The target is a VOC family protein from a Paracoccaceae bacterium.

Target sequence: MTENFKPQPGQICWNELNASDLEAAKKFYSEVMGWTSQDMPDYQYTLFLNDGVPVAGYMDIAFIADGDQIPPNWFVYLTVANMDEALAKVNSNGGAVMKEPFHVDNMGTIAIVVDAAKAVVGLVEPD

Starting nanobody, numbered sequentially along the chain: QVQLQESGGGLVQAGGSLRLSCAGSGRAFSSYLMAWFRQAPGKEREFVSSILFDGGSTVYRDSVKGRFTIARDNAANAVYLQMNSLKPEDTAVYYCAAIKIFSSKIYWGQGTQVTVSS

Backbone model:
């Protein structure tokens, strides 16, 4: 059986916990959700898994720009069809680009924006 | 998209060994977290082992740790499960899975039967 999945424009494609205590997060979500974890030290990242299936990521907030001024948070990535067009709309609809586009292997082109309600969110154009 | 085909299952006596293979077809095989799951009759499918893109990080369910070894060969678009010291409790259909991490999407193989007799 094969199933061709790719995130569709307009959908949330990933969730990520940005925090400063990985072992506390592992213990909490293991007890509350039954999650396990898989460290990816070469990527400074950890996967949370539900019965072997990745459901979220964890990034040390210290690796985020201005991370010492941001409280720990769950962060979402929203899928866009075309990054340049999306960012133009961000700018013309009361938002702002916080981090210019960059590429992440196995995910796509990512930008960090502030929306018109002042929330910080990730945008992803999938590879 | 990726298509997966398992092979290497069969009947084996307890204490014996089998090596499962999973042949992948399609593009970007090396971009998937590869995993083995198994399902015994009347039970839910359960995780067995997984291996990260680069082959360096592996995870095993506790009941197979030390007995099973997962490996991948990205050049051959293949993943393997070496199963040693097999027990009747390991009897199940074993499924290869390719997992696209950042979308939580899974492509499943058709499964291969492993039967361990006492």
């Amino acid at each position: 059986m094969t199933e061709n999945f790719k995130p569709q424009p307009g959908q949330i494609c990933w969730n990520e916990l940005n925090a400063s205590d990985l072992e506390a997060a592992k213990k909490f979500y293991s007890e509350v959700m039954g999650w396990t974890s898989q460290d990816m030290p070469d990527y400074q990242y950890t996967l949370f898994l539900n019965d072997g299936v990745p459901v979220a990521g964890y990034m040390d907030i210290a690796f985020i720009a201005d991370g010492d001024q941001i409280p720990p948070n769950w962060f979402v990535y929203l899928t866009v069809a075309n990054m340049d067009e999306a960012l133009a709309k961000v700018n013309s609809n009361g938002g702002a680009v916080m981090k210019e586009p960059f590429h992440v292997d196995n995910m796509g082109t990512i930008a960090i924006v502030v929306d018109a309600a002042k929330a910080v969110v990730g945008l992803v154009e999938p590879d | 998209q990726v298509q997966l085909q398992e092979s290497g299952g069969g009947l084996v006596q307890a204490g014996g060994s089998l090596r499962l293979s999973c042949a992948g077809s399609g593009r970007a095989f090396s971009s998937y977290l590869m995993a083995w799951f198994r399902q015994a009759p009347g039970k839910e499918r359960e995780f067995v082992s997984s291996i990260l893109f680069d082959g360096g990080s592996t995870v095993y369910r506790d009941s197979v740790k030390g007995r099973f070894t997962i490996a991948r060969d990205n050049a051959a678009n293949a993943v393997y499960l070496q199963m040693n010291s097999l027990k009747p409790e390991d009897t199940a259909v074993y499924y290869c899975a390719a997992i696209k991490i950042f979308s939580s999407k899974i492509y499943w193989g058709q499964g291969t039967q492993v039967t361990v007799s006492s």

All structures and binding effects here were computed rather than measured, and may be mistaken.

The first variant carried S103I in the nanobody's CDR3, where the serine rested against target P7. Predicted affinity showed no real departure from that of the starting design. The isoleucine leaned on target M107 instead, apparently trading one small contact for another, and the serine was retained.

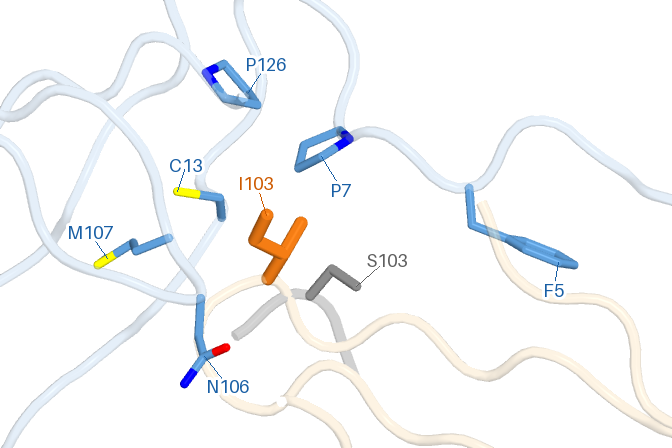
S103I near target P7 and M107, with the old side chain in gray, the new one in orange and target residues in blue. Dashes in these pictures mark polar contacts in a single prediction; the discussion ignores those that don't recur across predictions.

S57D altered a CDR2 serine that hydrogen-bonded to target Q38 and to the backbone of target D39. The change seemed to hurt predicted binding. The variant could not be placed reliably on the target, and it was dropped. A negative charge so close to target D39 may have been unwelcome.

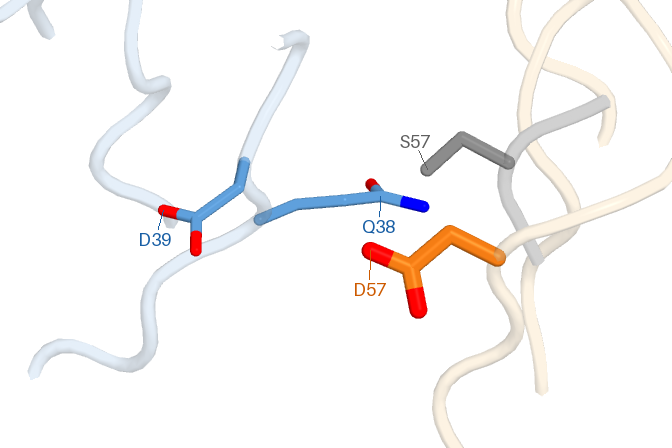
S57D beside target Q38 and D39.

The next variant combined S50V, at a CDR2 serine that grazed target Q38, with F102L, at a CDR3 ring that packed against target W14, Y45, N106 and M107. Of the two designs, the starting one was by far the better predicted binder. The variant had no dependable binding mode. Leucine may have filled the largely aromatic pocket poorly, although S50V could also have contributed.

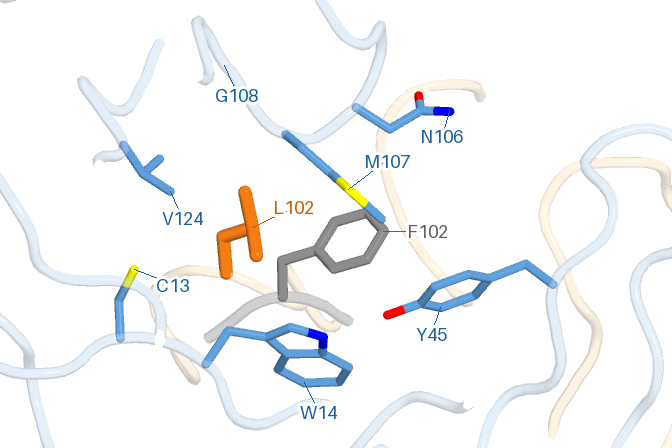
F102L among target W14, Y45, N106 and M107.

K100Q and Y107H were made together in CDR3. The lysine only brushed target N106, while the tyrosine lay against target E3 and N4 and hydrogen-bonded to the backbone of target F5. This variant was predicted to bind about as well as the best design so far, and was not kept. Neither new residue held a steady contact, which suggested that the tyrosine's interactions were dispensable.

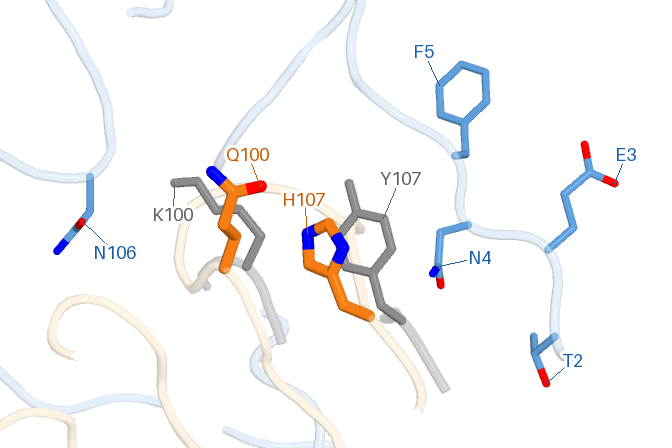
Y107H and K100Q, with target E3, N4, F5 and N106.

F102T was then paired with S103I, replacing the ring beside target W14 and Y45 and the serine beside target P7. The pair was expected to weaken the complex greatly. No trustworthy pose emerged, and the variant was discarded. Since S103I alone had been neutral, the likely cause was F102T, which put a small polar group where a broad hydrophobic face had been.

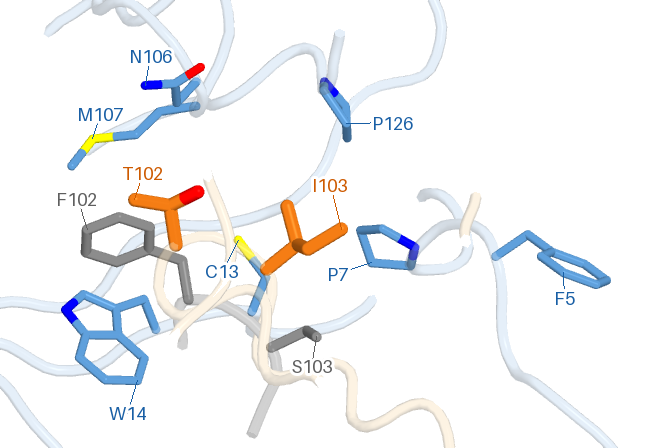
F102T and S103I, with target P7, C13, W14 and M107.

K105A shortened a CDR3 lysine that packed against target F5, in the loop near the target's N-terminus. Its modelled binding was stronger than that of the starting design, so it became the best design so far. The alanine made only glancing contact with target F5, K6 and P7, but its neighbours shifted. Binder I106 formed a backbone-to-backbone hydrogen bond with target F5, and binder S104 bonded to the backbone of target C13. Binder I101 moved from target P54 to M40, and binder S103 loosened from target P7. Removing a long, positive side chain near target K6 probably let the two backbones settle together.

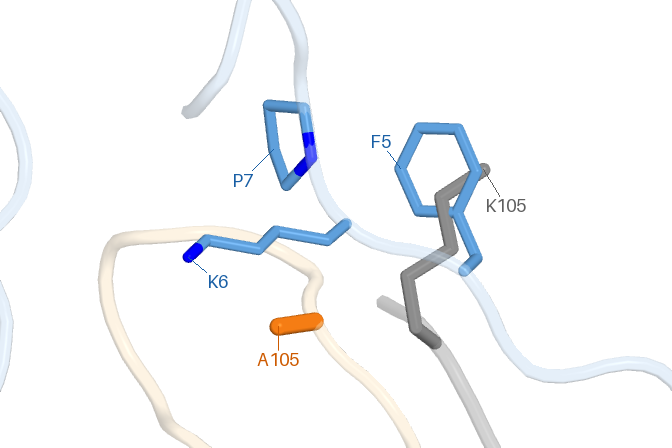
K105A beside target F5, K6 and P7.

On that background, A105V enlarged the lightly touching alanine, and I106S replaced the isoleucine whose backbone paired with target F5. Predicted affinity declined from that of the best design so far. The valine pressed against target K6, and the serine kept the backbone pairing while adding another hydrogen bond to target F5. Binder L33 lost its contact with target P54. Crowding at 105 or lost hydrophobic bulk at 106 may have outweighed the extra bond, and neither substitution was kept.

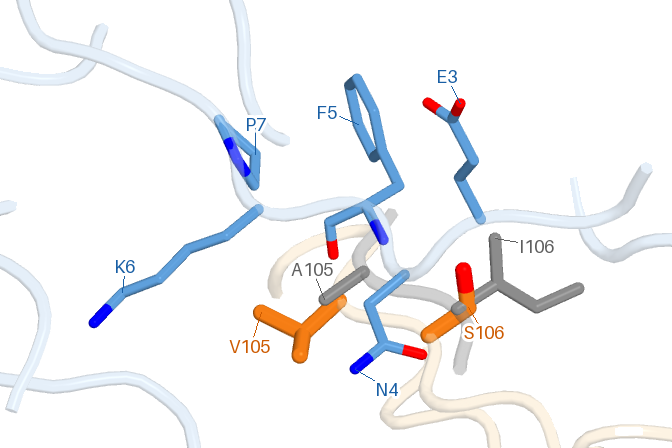
I106S and A105V along target residues E3 to P7.

S57A removed the hydroxyl from a CDR2 serine that by now only skimmed target Q38 and D39. The change seemed to do nothing to predicted binding and was set aside. The alanine stayed loosely next to target Q38. The hydroxyl therefore appeared unnecessary here, and the earlier trouble with aspartate more likely came from its charge or size.

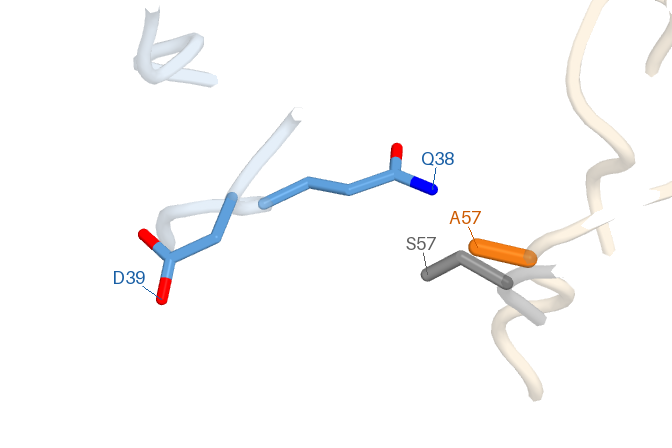
S57A beside target Q38 and D39.

L52Y and A105F introduced two aromatic rings, one at a CDR2 leucine packed against target Q38 and M40, the other at the alanine bordering target F5, K6 and P7. Between this variant and the best design so far, the predictions strongly favored the latter. The variant found no convincing position on the target. Either ring might have been too large for its site, and their effects could not be separated.

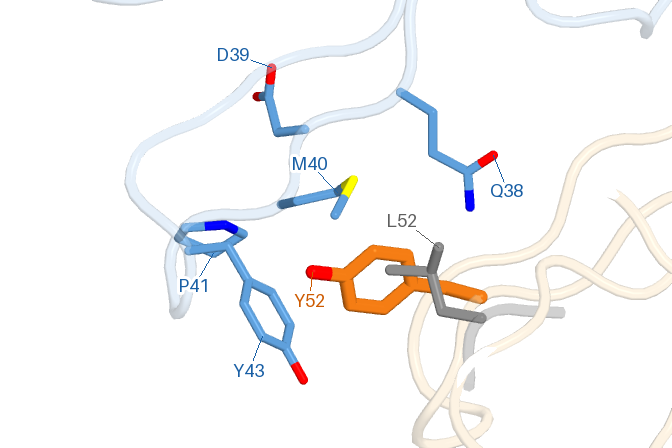
L52Y near target Q38, M40 and Y43.

I106L changed the branching of the CDR3 residue whose backbone bonded to target F5. The variant was predicted to bind about equally well, so the isoleucine stayed. Leucine preserved the bond, although binder L33 slipped off target P54. That tolerance made sense for a similar side chain at a position that bound mainly through its backbone.

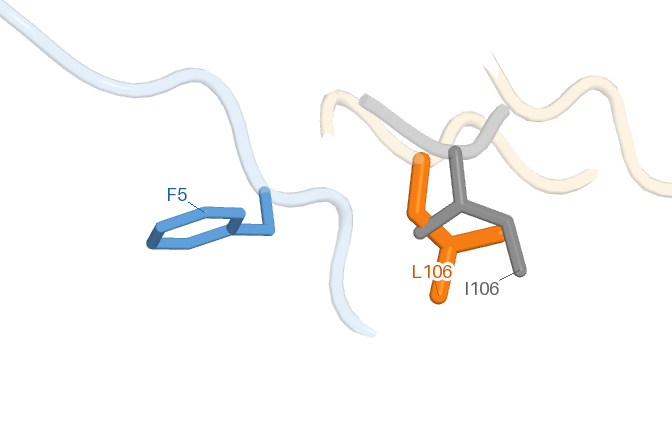
I106L next to target F5.

S103Y placed a large ring at a serine that now lightly touched target P7, C13, W14 and N106. It was expected to leave the strength of the complex unchanged, and was not adopted. The tyrosine packed against target P7, C13 and P126, and binder I101 regained target P54. There was evidently room for a ring, but the contacts did not explain why filling it earned nothing.

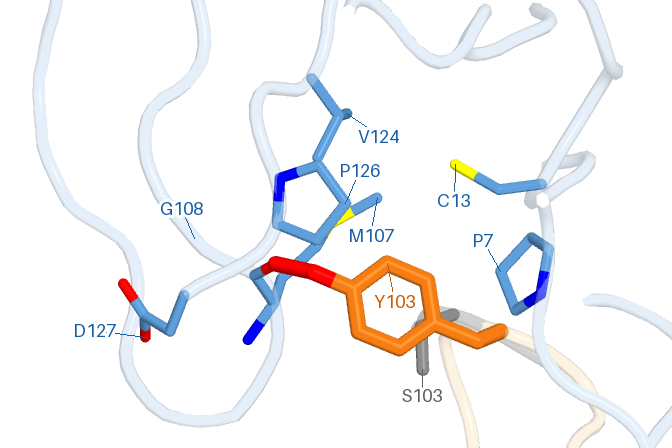
S103Y among target P7, C13 and P126.

L52A trimmed the leucine lying on target Q38 and M40, while S103M lengthened the same loosely held serine. Modelled binding was on par with that of the best design so far, which stayed in place. The alanine hardly reached the target, whereas the methionine met target C13, M107, V124 and P126. Binder S50 and S57 gained hydrogen bonds to target Q38, and S57 another to target D39, while binder L33 and I101 each lost a packing contact. Gains and losses may have cancelled.

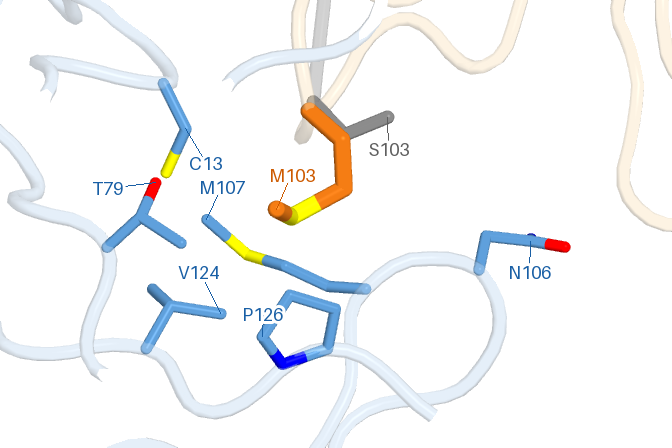
S103M among target C13, M107, V124 and P126.

A28G changed a CDR1 alanine with no steady target contact. It came with S104Y, at a CDR3 serine that touched target F5 and hydrogen-bonded to the backbone of target C13. Predicted affinity improved, and this variant became the best design so far. The glycine stayed clear of the target, but the tyrosine packed against target F5, C13, W14 and V55. It also paired its backbone with target C13 and hydrogen-bonded to target N15 and V55, while binder I101 and F102 gave up target W14. Filling a hydrophobic pocket that serine had left mostly empty was the likely benefit, though an indirect effect of A28G could not be excluded.

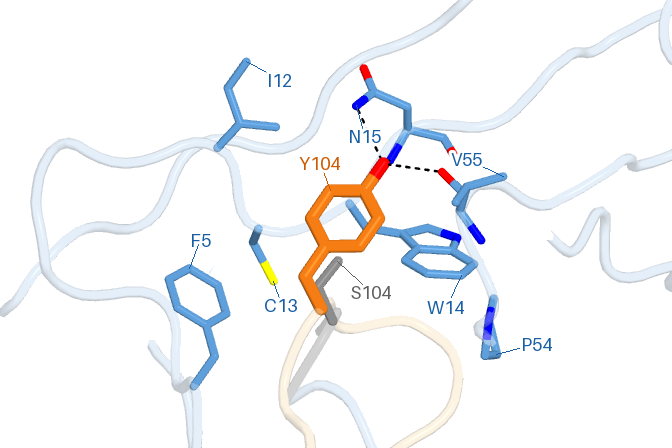
S104Y among target F5, C13, W14, N15 and V55.

D54S removed a CDR2 negative charge close to target D42, and A105R replaced the alanine at the edge of target F5, K6 and P7. Together they seemed to hurt predicted binding badly, and both were dropped. The serine had no steady partner, and the arginine pressed its positive charge against target K6. Some packing was gained on target Q38 and W14, but binder Y104 lost its backbone bond to target C13, and binder S57 and K100 also lost contacts. Repulsion and crowding at 105 plausibly overwhelmed any relief at 54, although neither substitution was tested alone.

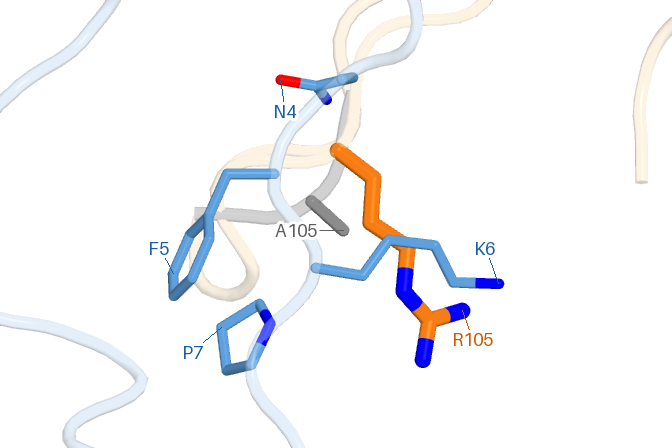
A105R beside target F5, K6 and P7.

S103A took the hydroxyl off the serine that grazed target P7, C13 and W14. Of the two designs, the one with serine was the better predicted binder and was retained. Yet the alanine formed a backbone bond with target C13, and binder I101 returned to target W14. These contacts did not account for the decline.

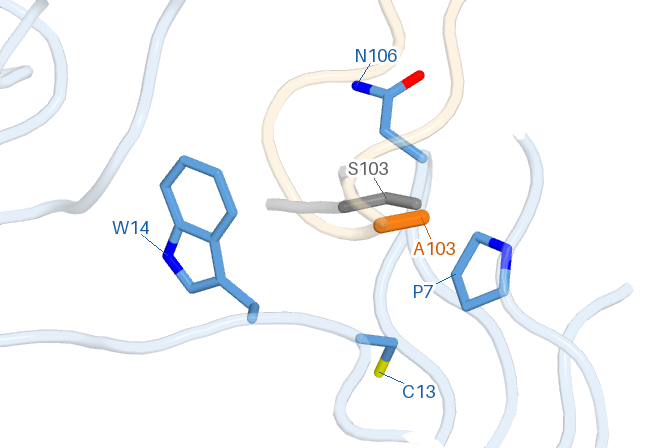
S103A near target P7, C13 and W14.

S31R replaced a CDR1 serine hydrogen-bonded to target N106. Alongside it, Y104L replaced the tyrosine that filled the pocket of target F5, C13, W14 and V55 and bonded to target N15. The variant was predicted to bind better and became the best design so far. The arginine lay against target N106, and binder I106 picked up target V53. The leucine kept the packing and the backbone bond to target C13, but lost the hydrogen bonds to target N15 and V55. Hydrophobic filling thus appeared to matter more than those bonds, though the gain could have come from either substitution.

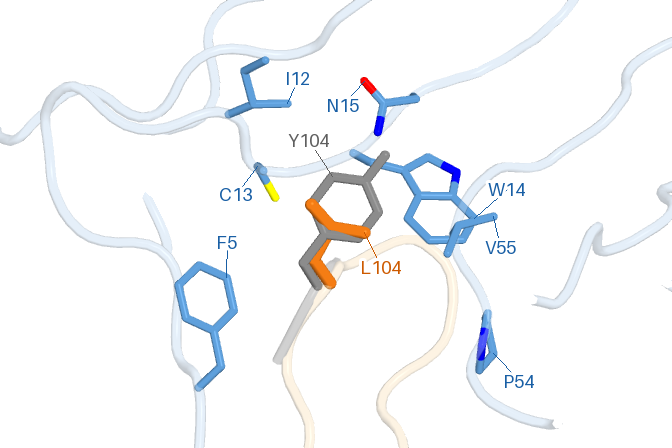
Y104L among target F5, C13, W14, N15 and V55.

L104Y restored tyrosine in place of that pocket-filling leucine, while A105Y added a ring at the alanine skirting target F5, K6 and P7. The pair was expected to weaken the complex greatly and was not kept. Binder Y105 packed against all three loop residues, and Y104 recovered its bonds to target N15 and V55 but lost target F5. The backbone pairings of binder 104 with target C13 and binder I106 with target F5 both disappeared, as did a bond from binder W108 to target E3. Because tyrosine had been acceptable at 104 before, bulk at 105 prying the chains apart was the likelier cause.

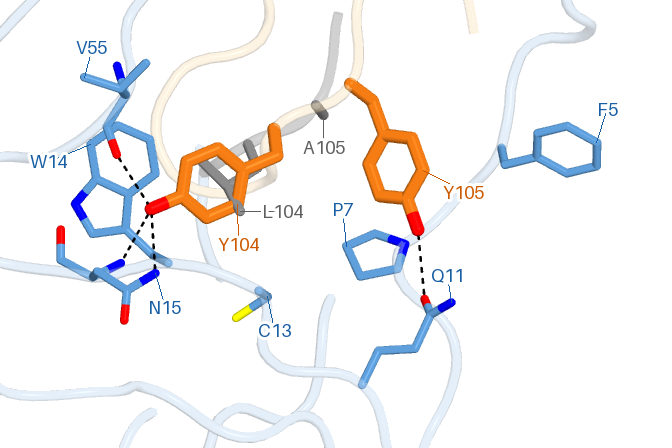
L104Y and A105Y, with target F5, P7, C13, W14 and V55.

The best design overall carried A28G, S31R, S104L and K105A. It was predicted to bind far better than the starting nanobody, with a confidently modelled interface.

Final sequence: QVQLQESGGGLVQAGGSLRLSCAGSGRGFSRYLMAWFRQAPGKEREFVSSILFDGGSTVYRDSVKGRFTIARDNAANAVYLQMNSLKPEDTAVYYCAAIKIFSLAIYWGQGTQVTVSS

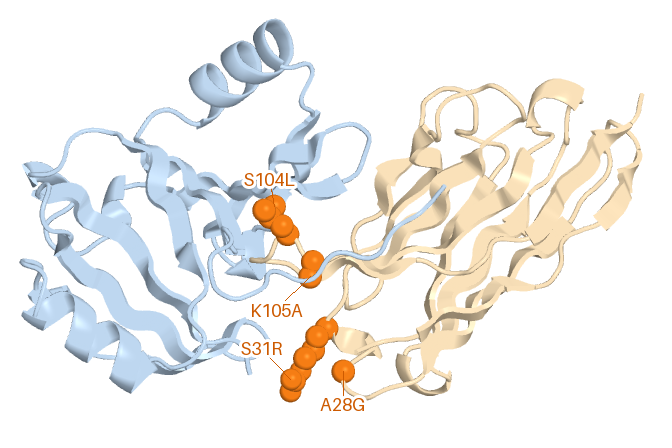
The whole final complex, with the target in pale blue, the binder in pale orange and the side chains that differ from the start as orange spheres.

Against this target, the predictions favored a CDR3 lying close enough to pair backbones, binder 104 with target C13 and binder 106 with target F5. They favored a large hydrophobic residue at 104, leucine or tyrosine, among target F5, C13, W14 and V55. Phenylalanine was preferred at 102, against target Y43, Y45 and M107, and isoleucine or leucine suited 106. Position 105 did best with alanine, as every variant that enlarged it again fared worse, though always alongside another substitution.

Around this core, binder L52 and F53 covered target M40, and binder R31 and K100 rested on target N106. Binder I99 and the framework residues F37 and F47 met the stretch from target D51 to P54, while binder Y107 and W108 lay along the target's N-terminus. The predictions argued against bulk or positive charge at 105, smaller residues at 102, aspartate at 57 and alanine at 103. Larger side chains at 103 brought no predicted gain, so extra contacts alone were a poor guide to a better design.